# Reshaping a minibinder for an HD/PDEase domain protein

A tryptophan in one of the target's loops sits beside a proline, and together their rings offer a broad surface for a helix to lean on. The target is an HD/PDEase domain-containing protein from Nitratidesulfovibrio, and the binder is a 63-residue minibinder.

Target sequence: MSVHSRESTADRPCAATYALPSLTFGCDARWPVPGEDACHALWDAYAMPEHIRAHSTLVAGIAGALADLAVAAGMGGVHPATVRASGLLHDIAKDYTIRHGGNHAQLGAAWALAATGNPAIAQGVMHHVHWPWGEDLGPWFLPLVIIYADKRVKHDRMVTLEERFDDLIDRYGRTERIRERIRESHHQATTIERALVARLGIRLHESTLDRGRLVERA

Starting binder: MESAEEIIKRVEKRLGRKLTPTEVAALRVEIFIYQLAFGYDAEEIEEILFRLAKYFGNDDNFF

Predicted structure:
């Protein structure tokens, strides 16, 4: 009789509590975090077009403001500078993949990792379109907040999730498969919004974000 | 100990298709992030990669 270990039970498909990537989302002092000027230099190095720069500036502003509020609310594992850098760089591969094909989140993560040496920034870039686990802000704040902030910005202005996802359907929804993925992203962004409201005790609508509570205008 | 190539081949088997060179390059970065930076084992990494690849499929320039 084979009495192999009970490790087979521990090898069940990842349970919700298997900690992917709940404890690995922090930051490490060994990982450099580029500031705004350094991120702008990377925009130049990767030839990021002006309209994507404007979009990314606003995304980083929203995500960074939410990260600041999360720290003020006592959330552990939140590092606003890392959140801002990930927001500034999240579309670094967008123009390239529009012209040449590919997945801008995945290629952008590779570029962000190579350019910054920071795997947390790269993780936020990698997952800004889709997070494949739960929407718990405690363990996964950075990827979730970048998703949310990106879905509150259409081009270079703040919009509701509804307006943003209507626009995405119009621009990308050529097949039922793509429309299904957009609806999944809409649900995910809505879930993140509810979690942010509940955890931070704030209202998240265009006027509130625009009037300087979460995003300051230059 | 499993290499990045072995993990990617199992992902391809589960997907029922080969990954493009661009997808393979991206998955190697994902493997680096989770395996080397965060210490996940090969089974955990395979699941992450499979879910992401399944979500994006073969479509270029997702939103």
């Amino acid at each position: 009789m084979s009495v192999h270990s009970r490790e087979s039970t521990a090898d069940r498909p990842c349970a919700a509590t298997y900690a992917l990537p709940s404890l690995t989302f922090g930051c490490d002092a060994r990982w450099p975090v580029p500031g705004e000027d350094a991120c702008h230099a990377l925009w130049d190095a990767y030839a990021m077009p002006e309209h994507i720069r404007a979009h990314s500036t606003l995304v980083a502003g929203i995500a960074g403001a939410l990260a600041d509020l999360a720290v003020a609310a006592g959330m552990g594992g939140v590092h606003p500078a890392t959140v801002r850098a990930s927001g500034l760089l999240h579309d670094i591969a967008k123009d390239y993949t529009i012209r040449h094909g590919g997945n801008h989140a995945q290629l952008g993560a590779a570029w962000a990792l190579a350019a910054t040496g920071n795997p947390a920034i790269a993780q936020g870039v990698m997952h800004h379109v889709h997070w494949p686990w739960g929407e718990d802000l405690g363990p996964w704040f950075l990827p979730l907040v970048i998703i949310y902030a990106d879905k509150r910005v259409k081009h270079d202005r703040m919009v509701t999730l509804e307006e943003r996802f209507d626009d995405l359907i119009d621009r990308y929804g050529r097949t039922e498969r793509i429309r299904e993925r957009i609806r999944e992203s809409h649900h995910q962004a809505t879930t993140i919004e509810r979690a942010l409201v509940a955890r931070l005790g704030i209202r998240l609508h265009e006027s509130t974000l625009d009037r300087g509570r979460l995003v300051e205008r230059a | 100990m499993e290499s990045a190539e072995e993990i990617i081949k199992r992902v391809e088997k589960r997907l029922g298709r080969k990954l493009t060179p661009t997808e393979v390059a991206a998955l190697r970065v994902e493997i680096f992030i989770y395996q080397l930076a965060f210490g996940y084992d090969a089974e955990e990494i395979e699941e992450i990669l499979f879910r992401l690849a399944k979500y994006f499929g073969n479509d270029d320039n997702f939103f």

Every structure here is computed, and every statement about binding comes from a prediction, with nothing measured.

The binder's third helix rests against that tryptophan, Trp133. Its second helix runs past target Gln106, Leu113 and Met126, and its tail reaches toward Arg177 and Arg181. Each design is built on the current lead and compared with it, beginning with the starting binder.

## V29Y and F56W

Together, V29Y and F56W bring a large predicted loss. In the current lead, binder Val29 sits against target Ala110 and Leu113, while Phe56, just past helix 3, meets target Asn103 and Val129. The variant cannot be placed reliably, so its contacts are unknown. The bigger side chains may crowd the interface, but neither can be blamed alone.

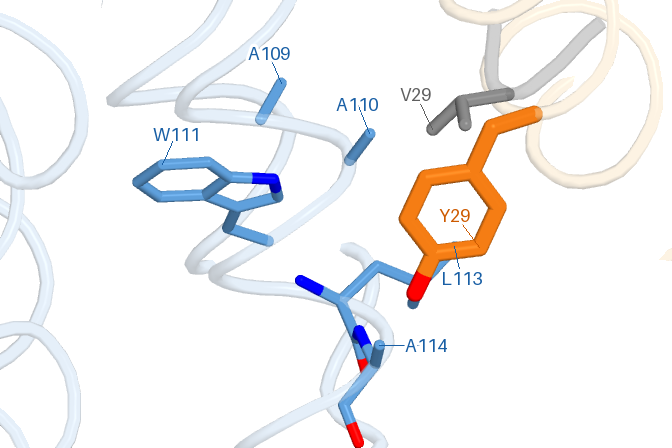
V29Y overlaid on the earlier pose near target Ala110 and Leu113, with the old side chain gray, the new one orange and target residues blue. Here and below, any dashes link polar atoms that lie close in one sampled model; some don't hold up in repeat predictions, and the text doesn't count them.

## L52I and Y55F

With L52I and Y55F in helix 3, predicted affinity holds about level. Isoleucine keeps leucine's contacts with target His127 and Pro132, and phenylalanine keeps tyrosine's packing against His130, Arg181 and Glu184. Similar side chains seem to do similar work, and the starting binder remains the current lead.

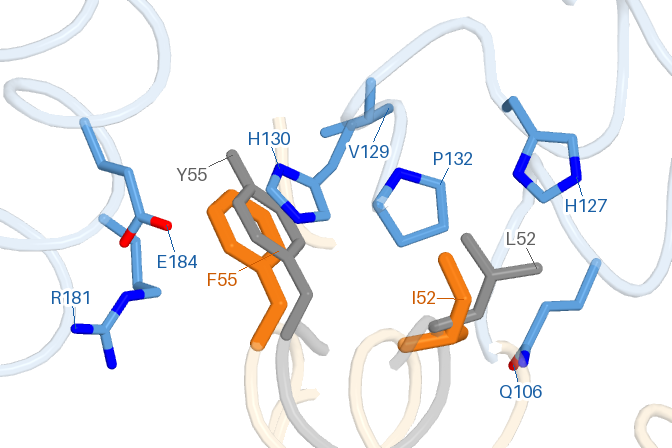
L52I and Y55F among target His127, His130, Pro132, Arg181 and Glu184.

## F32V and L36D

The helix 2 pair F32V and L36D ranks higher. Valine still reaches target Leu113, as phenylalanine does, and Asp36 grazes target Arg30 where leucine has no lasting partner. The binder also shifts: helix 2 picks up contacts with target Gln106, Ala109 and Met126 while giving up others, including Tyr34's hydrogen bond to target His127. The new seating may explain the gain, though the credit cannot be divided. Both substitutions carry forward.

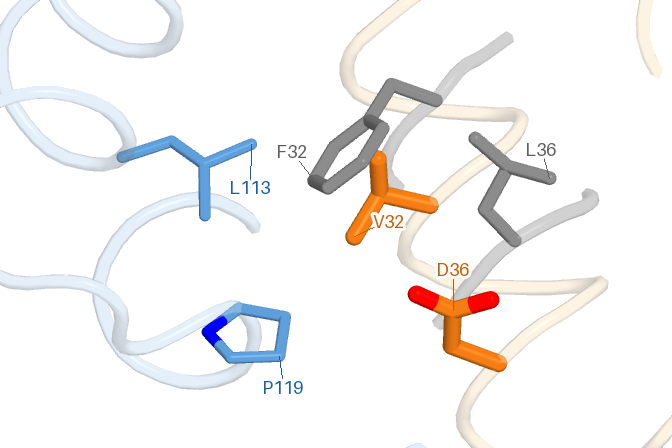
F32V and L36D with target Leu113 and Pro119.

## Y40L

Y40L is expected to hurt, so tyrosine stays. From the loop after helix 2, binder Tyr40 spreads across target Tyr18, Leu20 and Pro21, whereas leucine reaches only Pro21. A broad ring probably covers this nonpolar patch better than a short, branched chain.

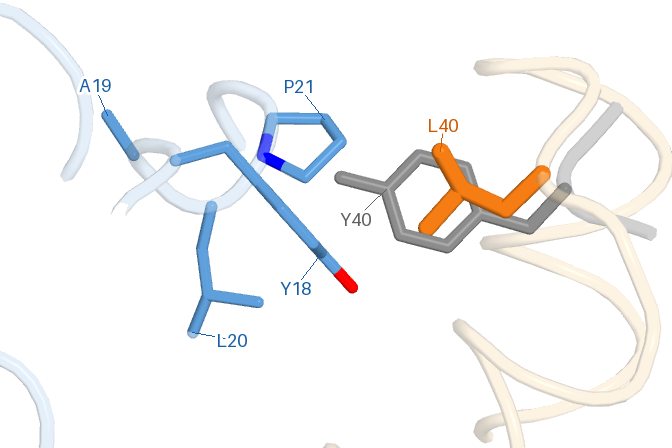
Y40L beside target Tyr18, Leu20 and Pro21.

## D41T

Predicted affinity falls sharply with D41T, which is dropped. Neither side chain holds a steady contact with the target, so direct contacts do not explain it. Aspartate often stabilizes turns and helix starts, and it may shape this binder loop. Consistent with that, neighboring Tyr40 loses touch with target Leu20.

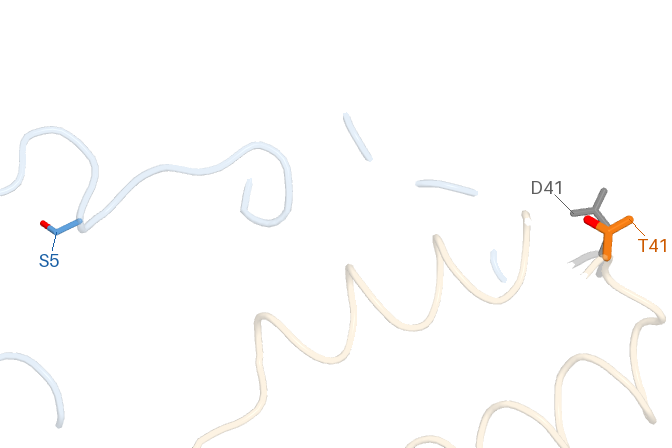
D41T with target Ser5.

## F63E

The design with F63E, at the tip of the tail, is predicted to bind worse and is set aside. Phenylalanine nestles among target Val129, Leu168, Ile182 and Ser185. In a shifted pose, glutamate instead forms a hydrogen bond with target His55 and a salt bridge with Arg171, but also lies near the negative Asp91. Repulsion there, or the shift itself, may outweigh the new polar contacts.

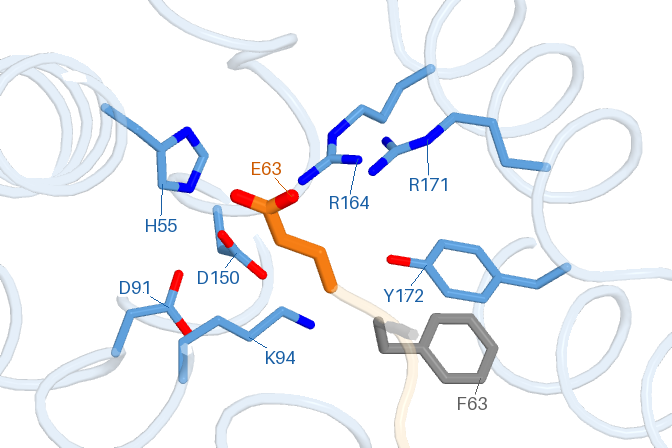
F63E near target His55, Asp91, Lys94 and Arg171.

## Y55R

Y55R, at the end of helix 3, yields a large predicted gain. In the current lead, tyrosine rests only on target His130. Arginine keeps that contact, lies along target Arg181 and forms a salt bridge with Glu184. Binder Asp59 also gains a salt bridge with target Arg177. These charge pairs plausibly more than repay the cost of bringing two arginines together. This design becomes the current lead.

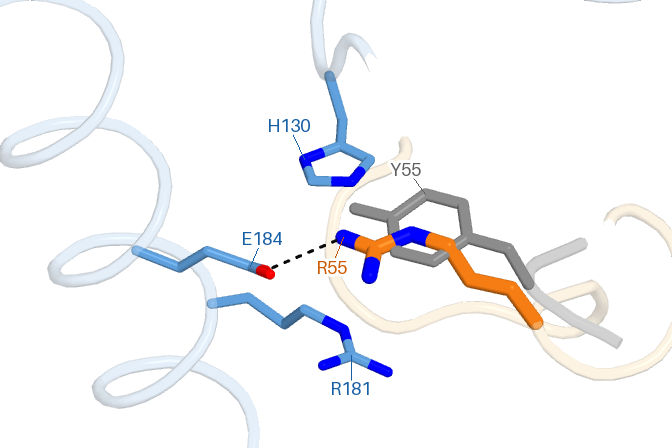
Y55R with target His130, Arg181 and Glu184.

## D59E

D59E makes little predicted difference and is not kept. Either acid at this tail position pairs with target Arg177 and lies against Ile178 and Arg181, so the extra length appears to add nothing.

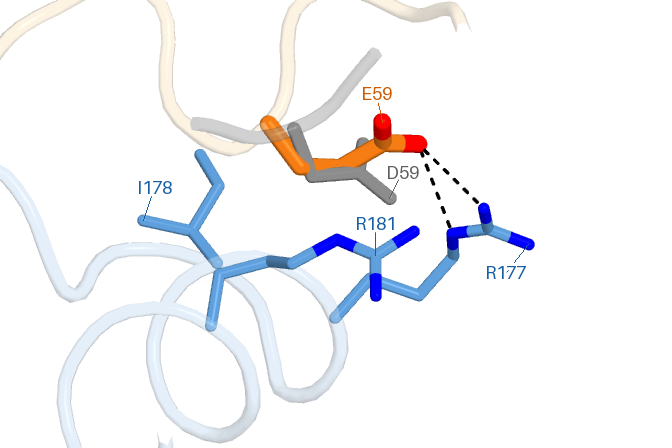
D59E beside target Arg177, Ile178 and Arg181.

## P21W

Predicted affinity rises with P21W, at the start of helix 2. Proline has no regular partner on the target, while tryptophan reaches Tyr96 and Leu107, aromatic and aliphatic surfaces that suit its large ring. Next door, binder Thr22 gains hydrogen bonds to target Gln106 and the backbone of Asn103. The extended interface is the likely reason, and Trp21 joins the current lead.

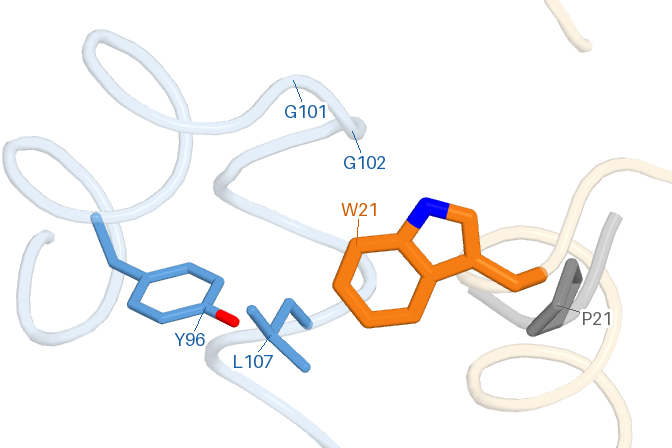
P21W with target Tyr96, Gly101, Gly102 and Leu107.

## V32Y

V32Y ranks about the same, and valine stays. Both side chains touch target Leu113 from helix 2, suggesting that a small nonpolar group already does the job.

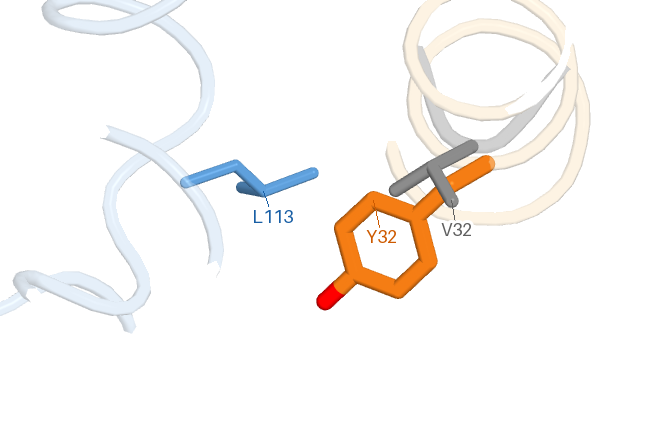
V32Y next to target Leu113.

## E23Q and Q35R

Combining E23Q and Q35R in helix 2 leaves the prediction essentially unchanged. Binder position 23 hydrogen-bonds to target Gln106 through its backbone, which either residue can supply. Position 35 has no settled target contact before or after. Neither substitution is retained.

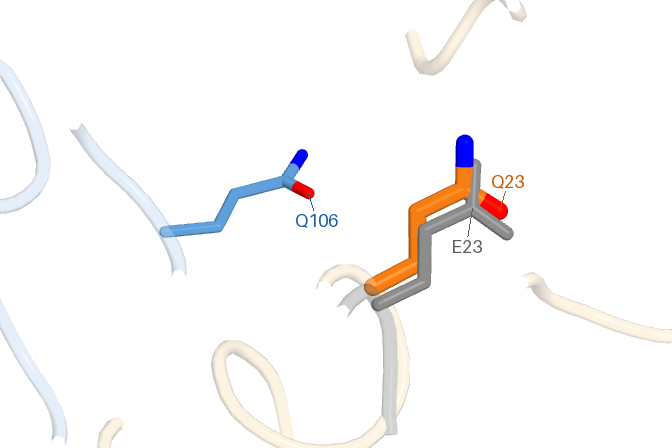
E23Q with target Gln106.

## E30Q

E30Q is expected neither to help nor to hurt. In the middle of helix 2, glutamate touches target Met126 and hydrogen-bonds to His127, while glutamine bonds to Gln123 instead. One polar contact may be standing in for another. The current lead keeps Glu30.

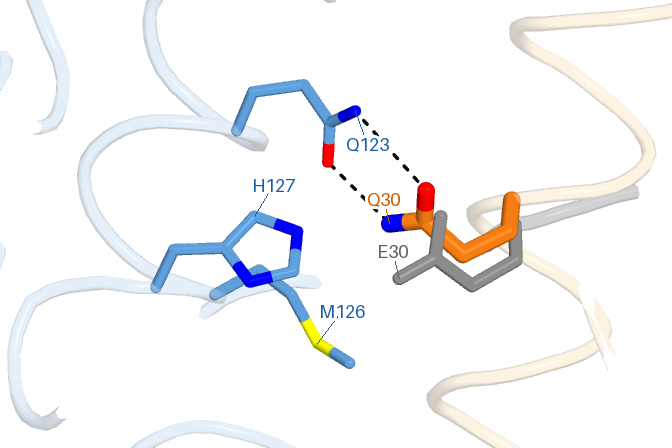
E30Q among target Gln123, Met126 and His127.

## V32Y and F38E

Pairing V32Y with F38E gives no clear predicted gain or loss. Binder Tyr32 adds target Pro119 to the existing Leu113 contact. At the end of helix 2, Glu38 keeps phenylalanine's contact with target Pro21 but lets go of Leu23. The effects could be small or could cancel, and the pair is left behind.

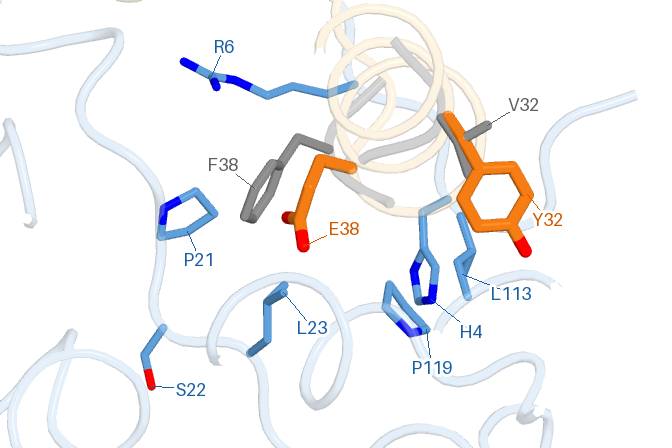
V32Y and F38E with target Pro21, Leu23, Leu113 and Pro119.

## F63G

F63G ranks roughly level with the current lead and is not adopted. Glycine gives up all the ring's packing, including that against target Val129, Leu168 and Ile182, and makes only a backbone hydrogen bond to Lys94. Binder Phe62 picks up target Val129 and Arg181, perhaps compensating. This suggests that the predicted loss with F63E owes more to adding glutamate than to removing the ring, although the two are made from different leads.

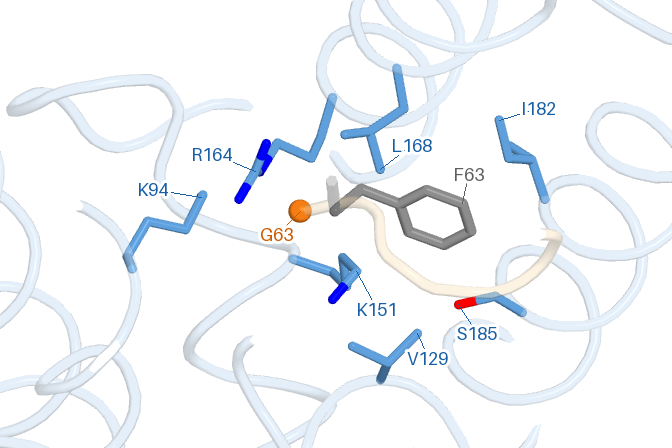
F63G amid target Lys94, Val129, Leu168 and Ile182.

## A42D

Predicted affinity scarcely moves with A42D, so alanine stays. Neither residue engages the target from this spot early in helix 3, which presumably leaves the added charge little to act on.

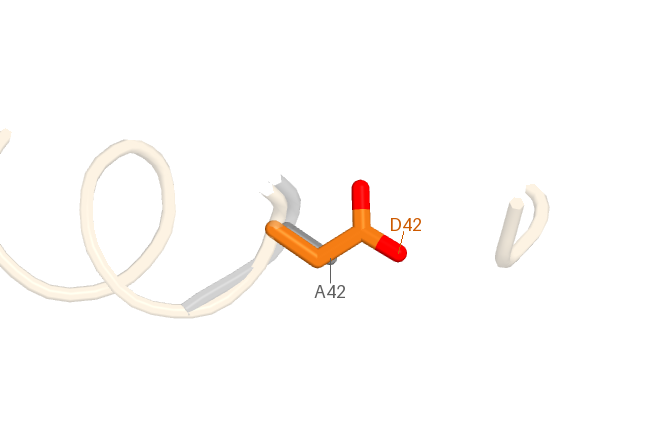
A42D, with no target residue near enough to be drawn.

## F56I

F56I ranks lower and is discarded. Both side chains only brush target Gln106, so their own contacts offer no explanation. Elsewhere, binder Trp21 loses target Tyr96 and binder Asn58 loses its hydrogen bond to target Asn103, while other contacts form. The phenylalanine may help position the tail.

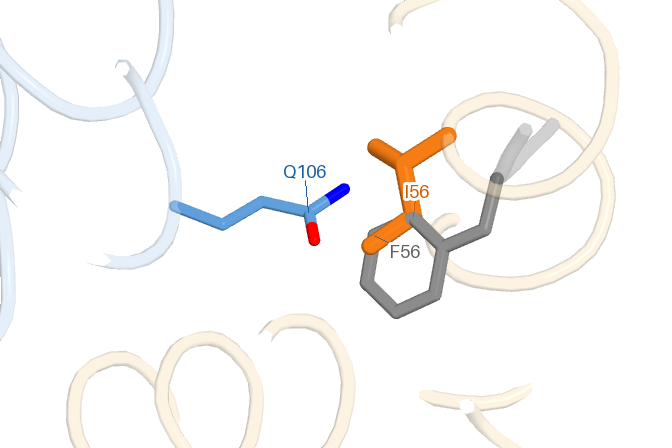
F56I near target Gln106.

## R28K

With R28K, the design is predicted to bind about as well as before, and arginine is retained. The substitution preserves a positive charge at a helix 2 position where neither side chain has a steady target partner.

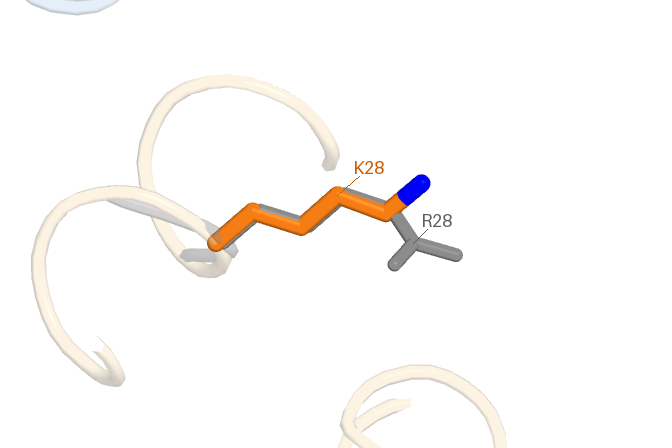
R28K, with no target residue within drawing range.

## F32V, L36D, Y55R and P21W together

The best design overall carries these four substitutions. It ranks far higher than the start, and its interface is modelled with confidence.

Final binder: MESAEEIIKRVEKRLGRKLTWTEVAALRVEIVIYQDAFGYDAEEIEEILFRLAKRFGNDDNFF

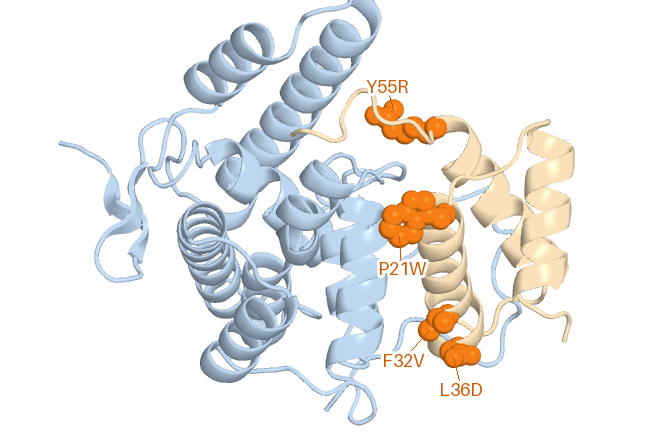
The whole final complex, with the target pale blue, the binder pale orange and side chains that differ from the start as orange spheres.

## What this target wants from a binder

The predictions favor a largely nonpolar face on helix 2, with a big aromatic at binder position 21 reaching target Tyr96 and Leu107. Compact Ala26, Val29 and Val32 suffice along target Met126, Ala110 and Leu113, with hydrogen bonds from Thr22 and a polar residue at 30. On helix 3, binder Ile48, Arg51 and Leu52 cover target Trp133, while a tyrosine at 40 serves the patch around target Leu20.

Farther along, the favored design matches charges: arginine at binder position 55 for target Glu184, and either acid at 59 for target Arg177. The tail ends in nonpolar packing, though the ring at 63 appears dispensable with Phe62 beside it.

The predictions argue against glutamate at 63, leucine at 40, and enlarging 29 and 56 together. They also favor keeping binder Asp41 and Phe56, which seem to matter despite having little or no contact with the target.